The starting design is an 81-residue minibinder that rests its first and third helices against a methylated-DNA--protein-cysteine methyltransferase from Ligilactobacillus. All structures and binding outcomes here come from computer predictions, and none has been measured.

Target sequence: MNSTINTQIYYSPLGKLLLASNGQSLIGCWFEDQKYYAAGLCQTQMRDQQDHVLKQAALWLDQYFAGQNPGAGFVHLDPQVTEFRRSVLTALQQVLYGKVISYQDLAAQVKTPAVSSKYARSVAGAVAHNPLSIFIPCHRVVGSDGSLTGYAGGIERKKALLKLEQRKR

Starting binder: MTEEEERALEEFRANLPRLLREFEGLPGPEGKVAFLRELLRRAGPLAARAFLFWIEVVMPEDAPLAERARREAVRDGEIEE

Computed backbone of the complex, before any changes:
């Protein structure tokens, strides 16, 4: 059986998002001009077709961009990354809506045998290669001094996402 | 979220780029406020809040007009706080 990847464009106030599903889980969400756009997906397996996962992802984004905090488990996420990066992204999912974490503190929360400060650079790499923008909140990771440092989708988008999460409903 | 709110958000999502372009193209503050008040009246409350937020983020120079439109609509009983 062919491994089909369904894709759909979500039109957000911050630009187009490419959503990707394997039929069971959301495996991708990228801003149209971000770094590492669609990384790890085989273009020959992609088709422009909605499925149940993509519909639920769009509903999740509708709530998020409406200033709501959508519930965990509303969309099943399955980032197609290395085991180490998956552990970083799992820890990142625990950063609460409206809160931020430093790279160093995120490294400390990764459930591996590694010492947190020793692996801060590898953690930054995992954050930068997050294939599920917004759904896995890499925009909530900042420098120890509070600086925004970088974002695969660009600093202006990071500012906007953080501002959205700070507004009173 | 109710099924009605879901439907309203889906329709809002489908139209958001057009609505933002239309708003951006309006020539002055009174026209922009009138546009926003009309949108507030016909959109569900969640979609209305989302649109006002996105004016604040994407067009920050127009954020005072979005706040004015919301306040005037609440004052006149067209929407709830």
């Amino acid at each position: 059986m062919n491994s089909t990847i369904n894709t759909q464009i979500y039109y957000s106030p911050l630009g187009k998002l490419l959503l990707a599903s394997n039929g069971q889980s959301l495996i991708g969400c990228w801003f149209e001009d971000q770094k590492y756009y669609a990384a790890g997906l085989c273009q020959t397996q992609m088709r422009d077709q909605q499925d149940h996962v993509l519909k639920q992802a769009a509903l999740w984004l509708d709530q998020y961009f409406a200033g709501q905090n959508p519930g965990a488990g509303f969309v099943h996420l399955d980032p197609q990354v290395t085991e180490f990066r998956r552990s970083v992204l799992t820890a990142l999912q625990q950063v609460l809506y409206g809160k931020v974490i430093s790279y160093q503190d995120l490294a400390a929360q990764v459930k591996t045998p590694a010492v947190s400060s020793k692996y801060a650079r590898s953690v930054a790499g995992a954050v930068a290669h997050n294939p599920l923008s917004i759904f896995i909140p890499c925009h909530r990771v900042v420098g120890s001094d509070g600086s925004l440092t970088g974002y695969a989708g660009g600093i202006e988008r990071k500012k906007a996402l953080l501002k959205l999460e700070q507004r009173k409903r | 979220m109710t099924e009605e709110e879901e439907r309203a958000l889906e329709e809002f999502r489908a139209n958001l780029p057009r609505l933002l372009r239309e708003f951006e193209g309006l020539p002055g503050p009174e026209g922009k406020v009138a546009f926003l008040r009309e949108l507030l009246r016909r959109a569900g409350p969640l979609a209305a809040r989302a649109f006002l937020f996105w004016i604040e983020v994407v067009m920050p120079e127009d954020a005072p007009l979005a706040e004015r439109a919301r306040r005037e609509a609440v004052r006149d009983g067209e929407i709830e706080e």

On binder helix 3, W54 lies against target P13, L14 and F65 and hydrogen-bonds to the F65 backbone. Its neighbor F53 covers target L164 and R167, while binder L46 and A50 meet target A66. From helix 1, R13 forms a salt bridge with target D62, and L16 touches target P13. Each design below modifies the current lead, the best sequence up to that point.

## Design 1: L46→W

Introducing L46→W leaves predicted affinity about unchanged. The tryptophan on helix 3 touches target A66 and Q68, just as leucine does. The binder shifts, trading contacts near its N-terminus for others at target S12 and P13, and the starting design stays the lead.

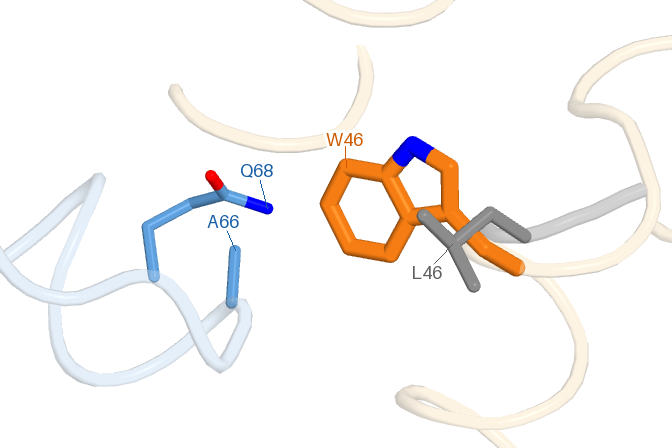
L46→W beside target A66 and Q68, with the old binder overlaid on the new pose, the old side chain gray, the new one orange and target residues blue. Here and below, any dashes link polar atoms that lie close in one sampled model; the discussion ignores those that don't recur across predictions.

## Design 2: M1→E/A50→S

The sequence containing M1→E/A50→S is predicted to bind more tightly. Serine keeps alanine's contact with target A66 and adds hydrogen bonds to the A66 backbone and to target R167. At the binder's N-terminus, glutamate gives up methionine's contact with target Q63, and the pose shifts. A small hydroxyl finding polar partners is a plausible explanation, though neither change is tested alone. Both carry forward.

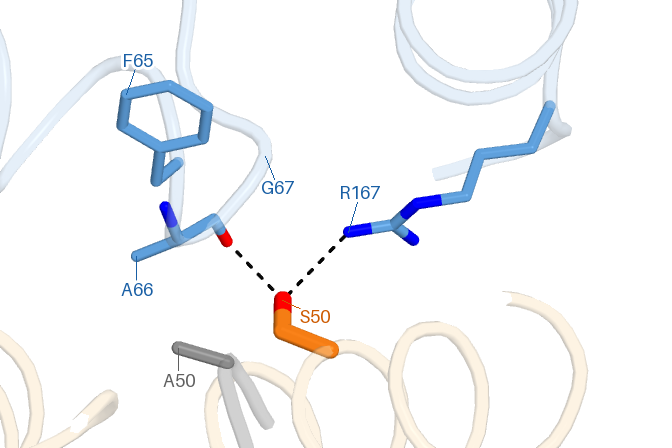
A50→S with target F65, A66, G67 and R167.

## Design 3: W54→M

W54→M probably leaves the binder holding the target less tightly. Tryptophan spans target P13, L14, F65 and L164, whereas methionine reaches only P13, in a different pose. Losing the broad ring and its hydrogen bond to the F65 backbone likely accounts for the drop.

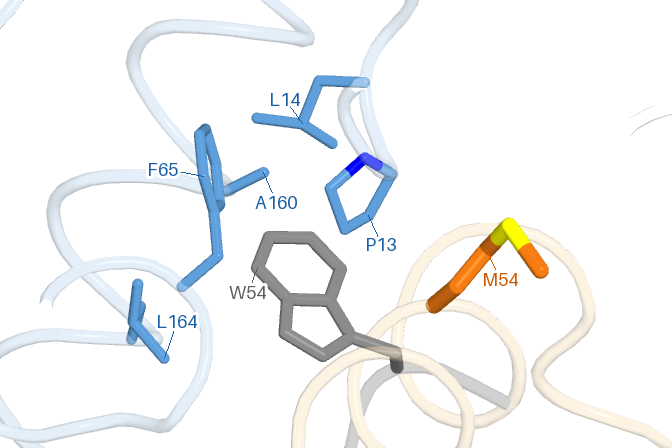
W54→M with target P13, L14, F65, A160 and L164.

## Design 4: R13→H/R49→E

After R13→H/R49→E, the binder is expected to hold on more loosely than the current lead. Histidine keeps target A66 and picks up Q68, but loses D62 and Q63. On helix 3, glutamate removes a positive charge close to target R167, yet only grazes that residue and drops arginine's contact with target R169. Either change could be responsible.

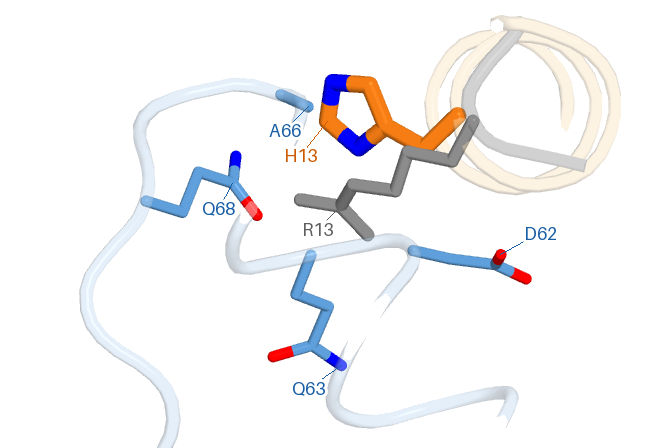
R13→H with target D62, Q63, A66 and Q68.

## Design 5: A14→S/W54→M

Against the current lead, the A14→S/W54→M variant loses on predicted affinity. Binder A14 only brushes target D62, and serine finds no stable partner. Methionine again touches just target P13 as the pose shifts. Since W54→M alone also sets this lead back, it could explain the result without the serine.

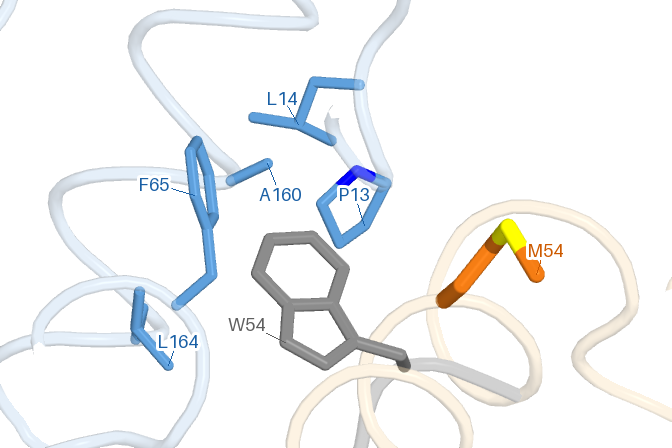
W54→M, here paired with A14→S, among target P13, L14, F65, A160 and L164.

## Design 6: R13→V/R21→F

Modeling suggests that the binder loses affinity with R13→V/R21→F. Valine still touches target D62, Q63 and A66, but has no positive charge to offer the acidic D62. Farther along helix 1, phenylalanine loses arginine's faint contact with target Y11, and binder L46 also leaves target Q68. The effects of the two changes cannot be separated.

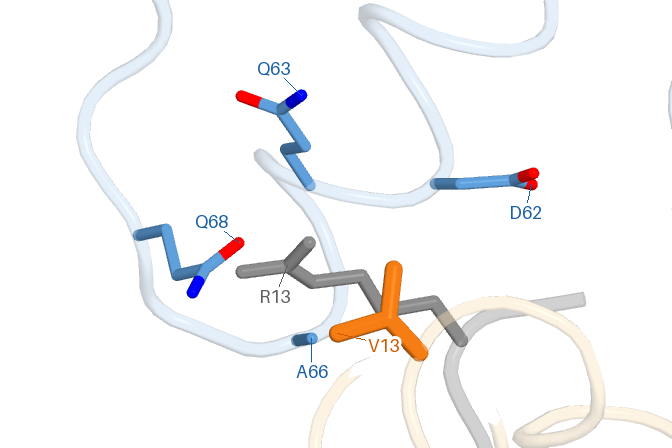
R13→V with target D62, Q63, A66 and Q68.

## Design 7: L20→F

Introducing L20→F lowers predicted affinity. In the current lead, this helix 1 leucine sits against target P13. Phenylalanine makes no lasting target contact, and the shifted pose takes binder L16 off target F65. The larger, stiffer side chain may fit this spot poorly.

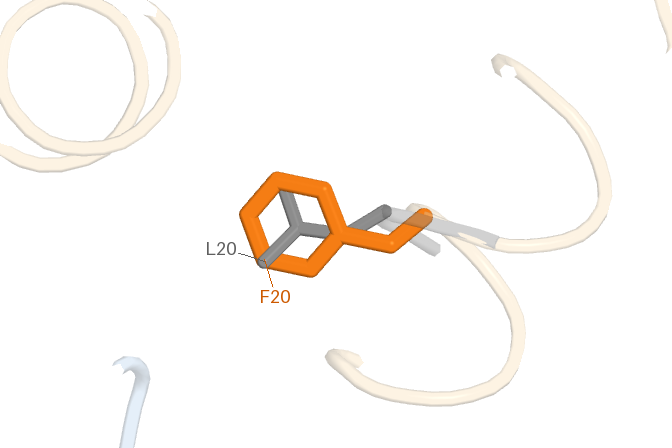
L20→F, with the old binder overlaid on the new pose and no target residue close enough to draw.

## Design 8: L16→I

The sequence containing L16→I binds more loosely in the model. Leucine nestles against target P13 and F65, which isoleucine only skims. The pose shifts, and binder S50 loses its hydrogen bond to target R167. The two side chains are the same size, so branching closer to the backbone may be what disturbs this arrangement.

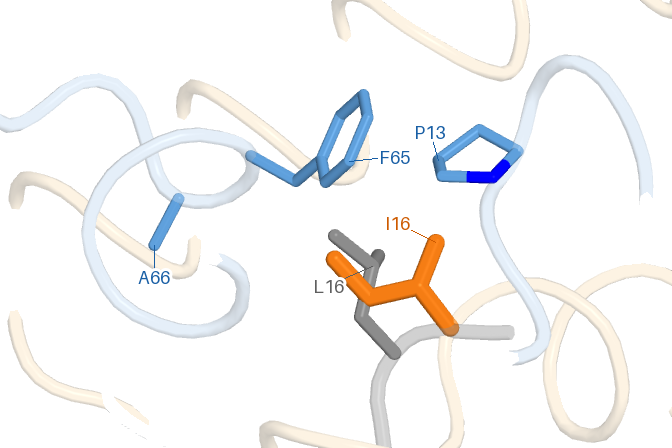
L16→I with target P13, F65 and A66.

## Design 9: R13→L

R13→L is likely to leave the binder less tightly bound. Leucine keeps target D62 and A66 but loses Q63, and binder R49 slips off target R169. With this change isolated, arginine's length and charge look better suited to the partly polar face of the target helix.

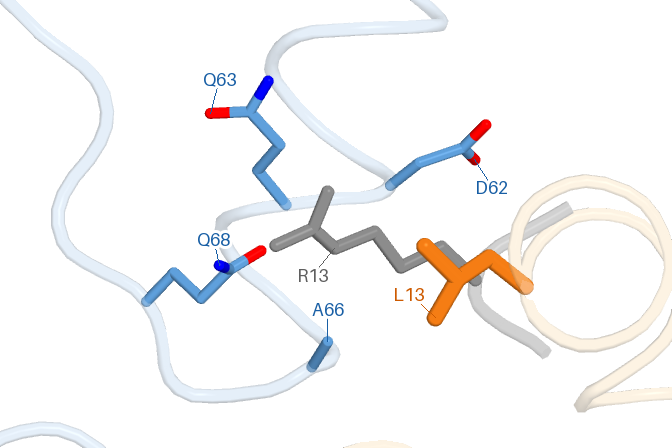
R13→L with target D62, Q63, A66 and Q68.

## Design 10: P17→Y

After P17→Y, the binder is predicted to grip the target far more tightly than the current lead does. Proline touches target Y11 and S12, while tyrosine touches only Y11, so the contacts alone do not explain so large a gain. Tyrosine may offer a better aromatic surface, and removing proline may steady helix 1. This becomes the current lead.

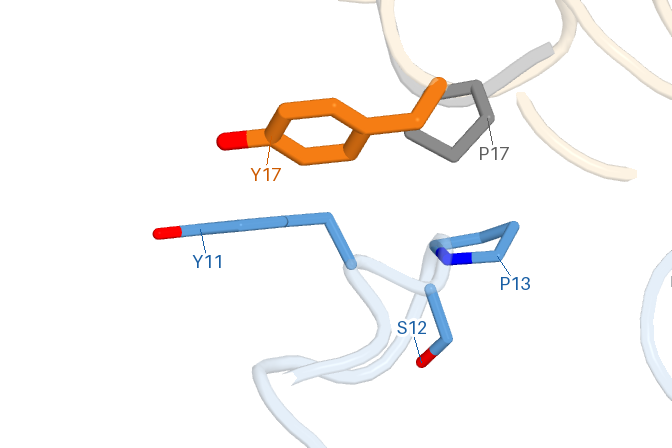
P17→Y with target Y11, S12 and P13.

## Design 11: R49→L/R70→Y

Against the current lead, R49→L/R70→Y loses heavily on computed affinity. In the lead, binder R49 hydrogen-bonds to the backbone of target K168 and R169. Leucine touches target A66 and R169 but cannot make those bonds. On helix 4, tyrosine reaches target R169 from a position that had no steady contact. The missing bonds are a likely cost, though the tyrosine may contribute too.

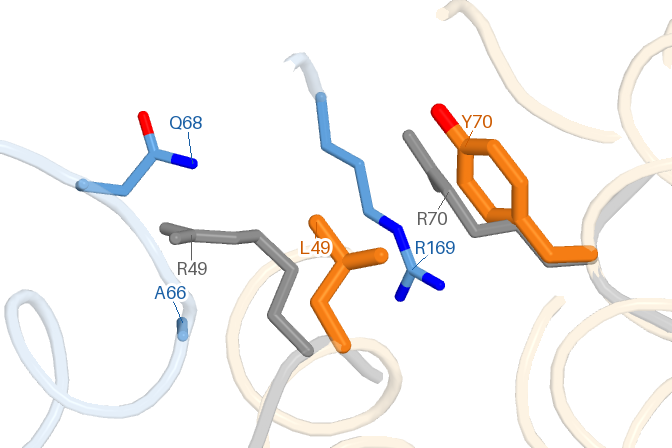
R49→L/R70→Y near target A66, Q68 and R169, with the old binder overlaid on the new pose.

## Design 12: R49→E/S50→W

Modeling points to a large loss of affinity with R49→E/S50→W. Glutamate forms a salt bridge with target R167 but gives up the backbone bonds to K168 and R169. Tryptophan keeps a hydrogen bond to the target A66 backbone and spreads over G67, L164 and R167, while losing serine's bond to R167. The new charge pair and added bulk apparently cannot replace what the two original residues provide.

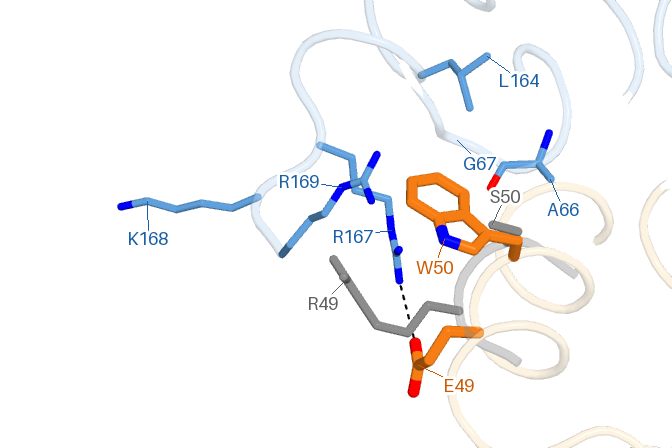
R49→E/S50→W with target A66, G67, L164, R167, K168 and R169.

## Design 13: W54→I

Introducing W54→I sharply reduces predicted affinity. The model cannot place this binder with confidence, so there are no new contacts to interpret. A short, branched side chain may be unable to cover the patch that tryptophan occupies at target P13, L14, F65 and L164.

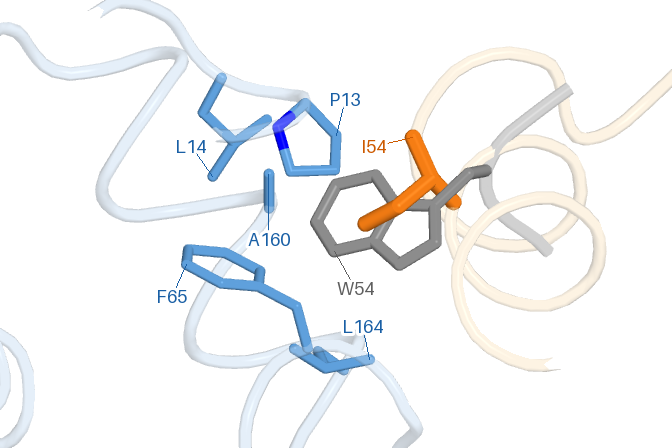
W54→I with target P13, L14, F65, A160 and L164.

## Design 14: F53→E

The sequence containing F53→E is predicted to bind far more loosely, and its pose is also uncertain. Phenylalanine lies against target K163, L164 and R167. Although lysine and arginine are positive, their long carbon chains can form a greasy surface with leucine, which presumably suits a ring better than a carboxylate.

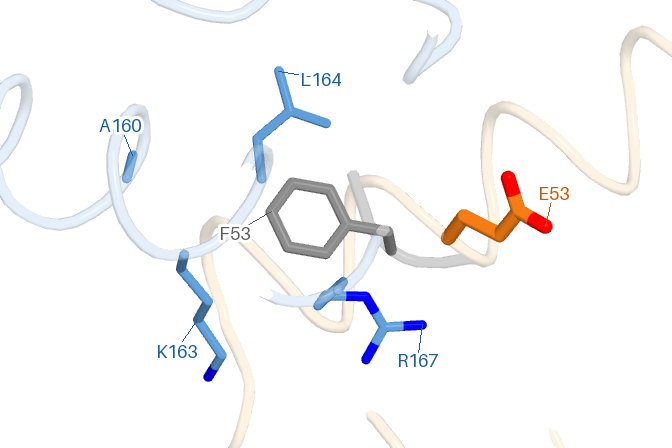
F53→E with target A160, K163, L164 and R167.

## Design 15: I55→V

I55→V probably leaves the binder holding on about as tightly. Neither side chain at this helix 3 position makes steady contact with the target. Binder R49 loses its hydrogen bond to the target R169 backbone without evident cost, and the lead keeps isoleucine.

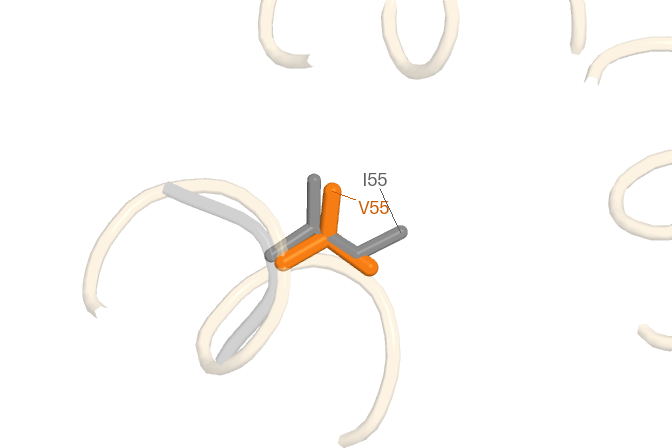
I55→V, with no target residue close enough to draw.

## Design 16: R49→L

After R49→L, the modeled binder holds on more loosely than the current lead. Leucine just grazes target R167 and loses the backbone bonds to K168 and R169. Those bonds seem to outweigh any repulsion between binder R49 and target R167. The drop is smaller than in design 11, suggesting that R70→Y adds to the damage there.

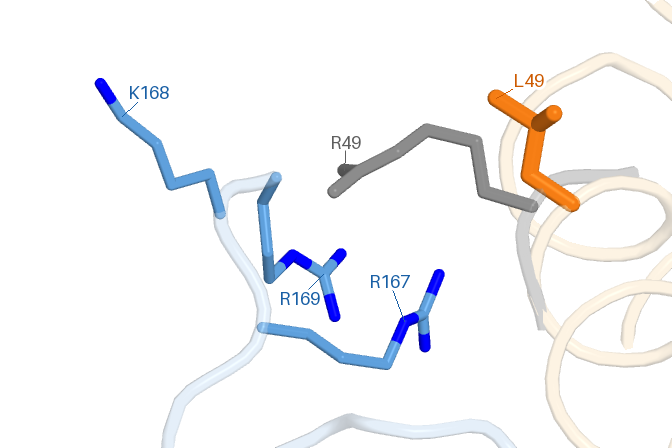
R49→L with target R167, K168 and R169.

## Design 17: L16→I/W54→M

Against the current lead, the L16→I/W54→M variant roughly ties on predicted affinity. Isoleucine leaves target P13 and F65 for Y11, and methionine keeps only P13. In the shifted pose, binder E6 forms a salt bridge with target K55, and binder L9 meets target D62. These contacts may offset changes that each hurt before Y17 was present. The lead stays as it is.

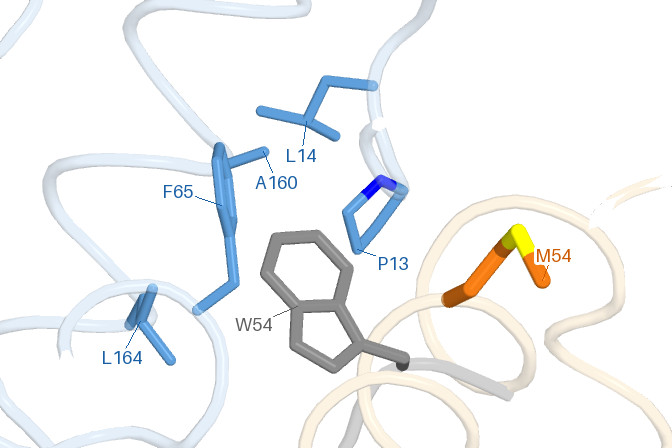
W54→M, here paired with L16→I, among target P13, L14, F65, A160 and L164.

## Design 18: W54→M

Modeling suggests that the binder retains its affinity with W54→M alone. Methionine again touches only target P13, while binder E6, L9 and R13 settle against target L59, D62 and Y10, respectively. The same change is costly in design 3, whose parent differs only at binder position 17. Y17 may therefore help the binder tolerate a shifted pose. The lead keeps tryptophan.

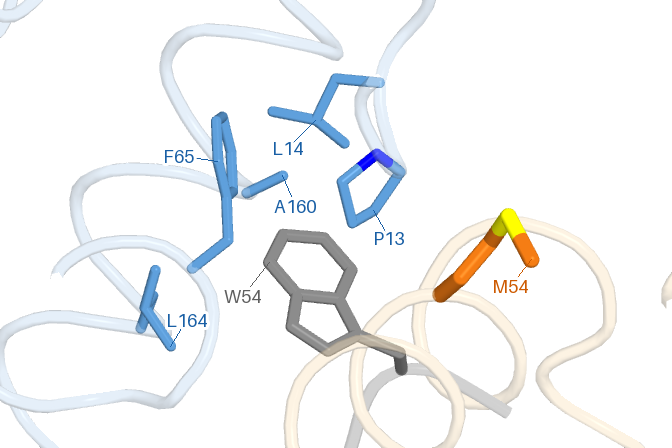
W54→M with target P13, L14, F65, A160 and L164.

## What this target wants

The best design overall is design 10, carrying M1→E/A50→S/P17→Y. It has a confidently modeled interface and is predicted to bind far better than the start.

Final binder: ETEEEERALEEFRANLYRLLREFEGLPGPEGKVAFLRELLRRAGPLAARSFLFWIEVVMPEDAPLAERARREAVRDGEIEE

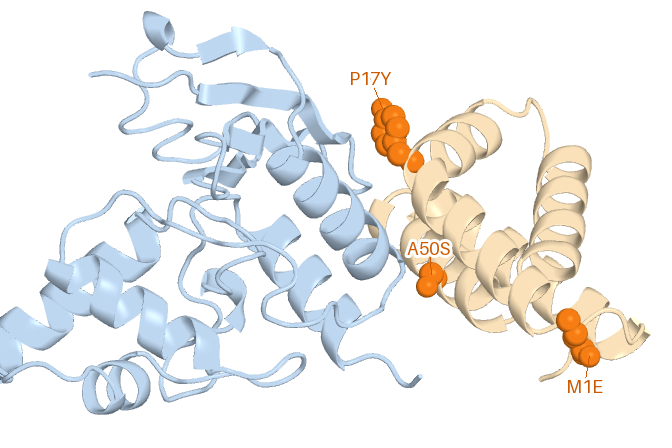
The final complex, with the target pale blue, the binder pale orange and side chains that differ from the start as orange spheres.

On binder helix 1, the predictions favor tyrosine at 17 against target Y11, the source of the largest gain. They also favor leucines at 16 and 20 around target P13, and arginine at 13 across target D62, Q63 and A66, with a hydrogen bond to Q68.

On helix 3, they favor phenylalanine at 53 over target K163, L164 and R167, and tryptophan at 54 over target P13, L14, F65 and L164. Methionine can stand in at 54, but only with Y17 present and without improvement. Beside these rings, the favored residues are hydrogen-bond donors: arginine at 49 for the target's C-terminal backbone, and serine at 50 for target A66 and R167, though serine's benefit is seen only together with M1→E.

The predictions argue against isoleucine at binder position 54, glutamate at 53, phenylalanine at 20, and leucine in place of either R13 or R49. Extra bulk at 46 brings no gain, and no design that aims a new negative charge at the target's basic C-terminal end comes out ahead.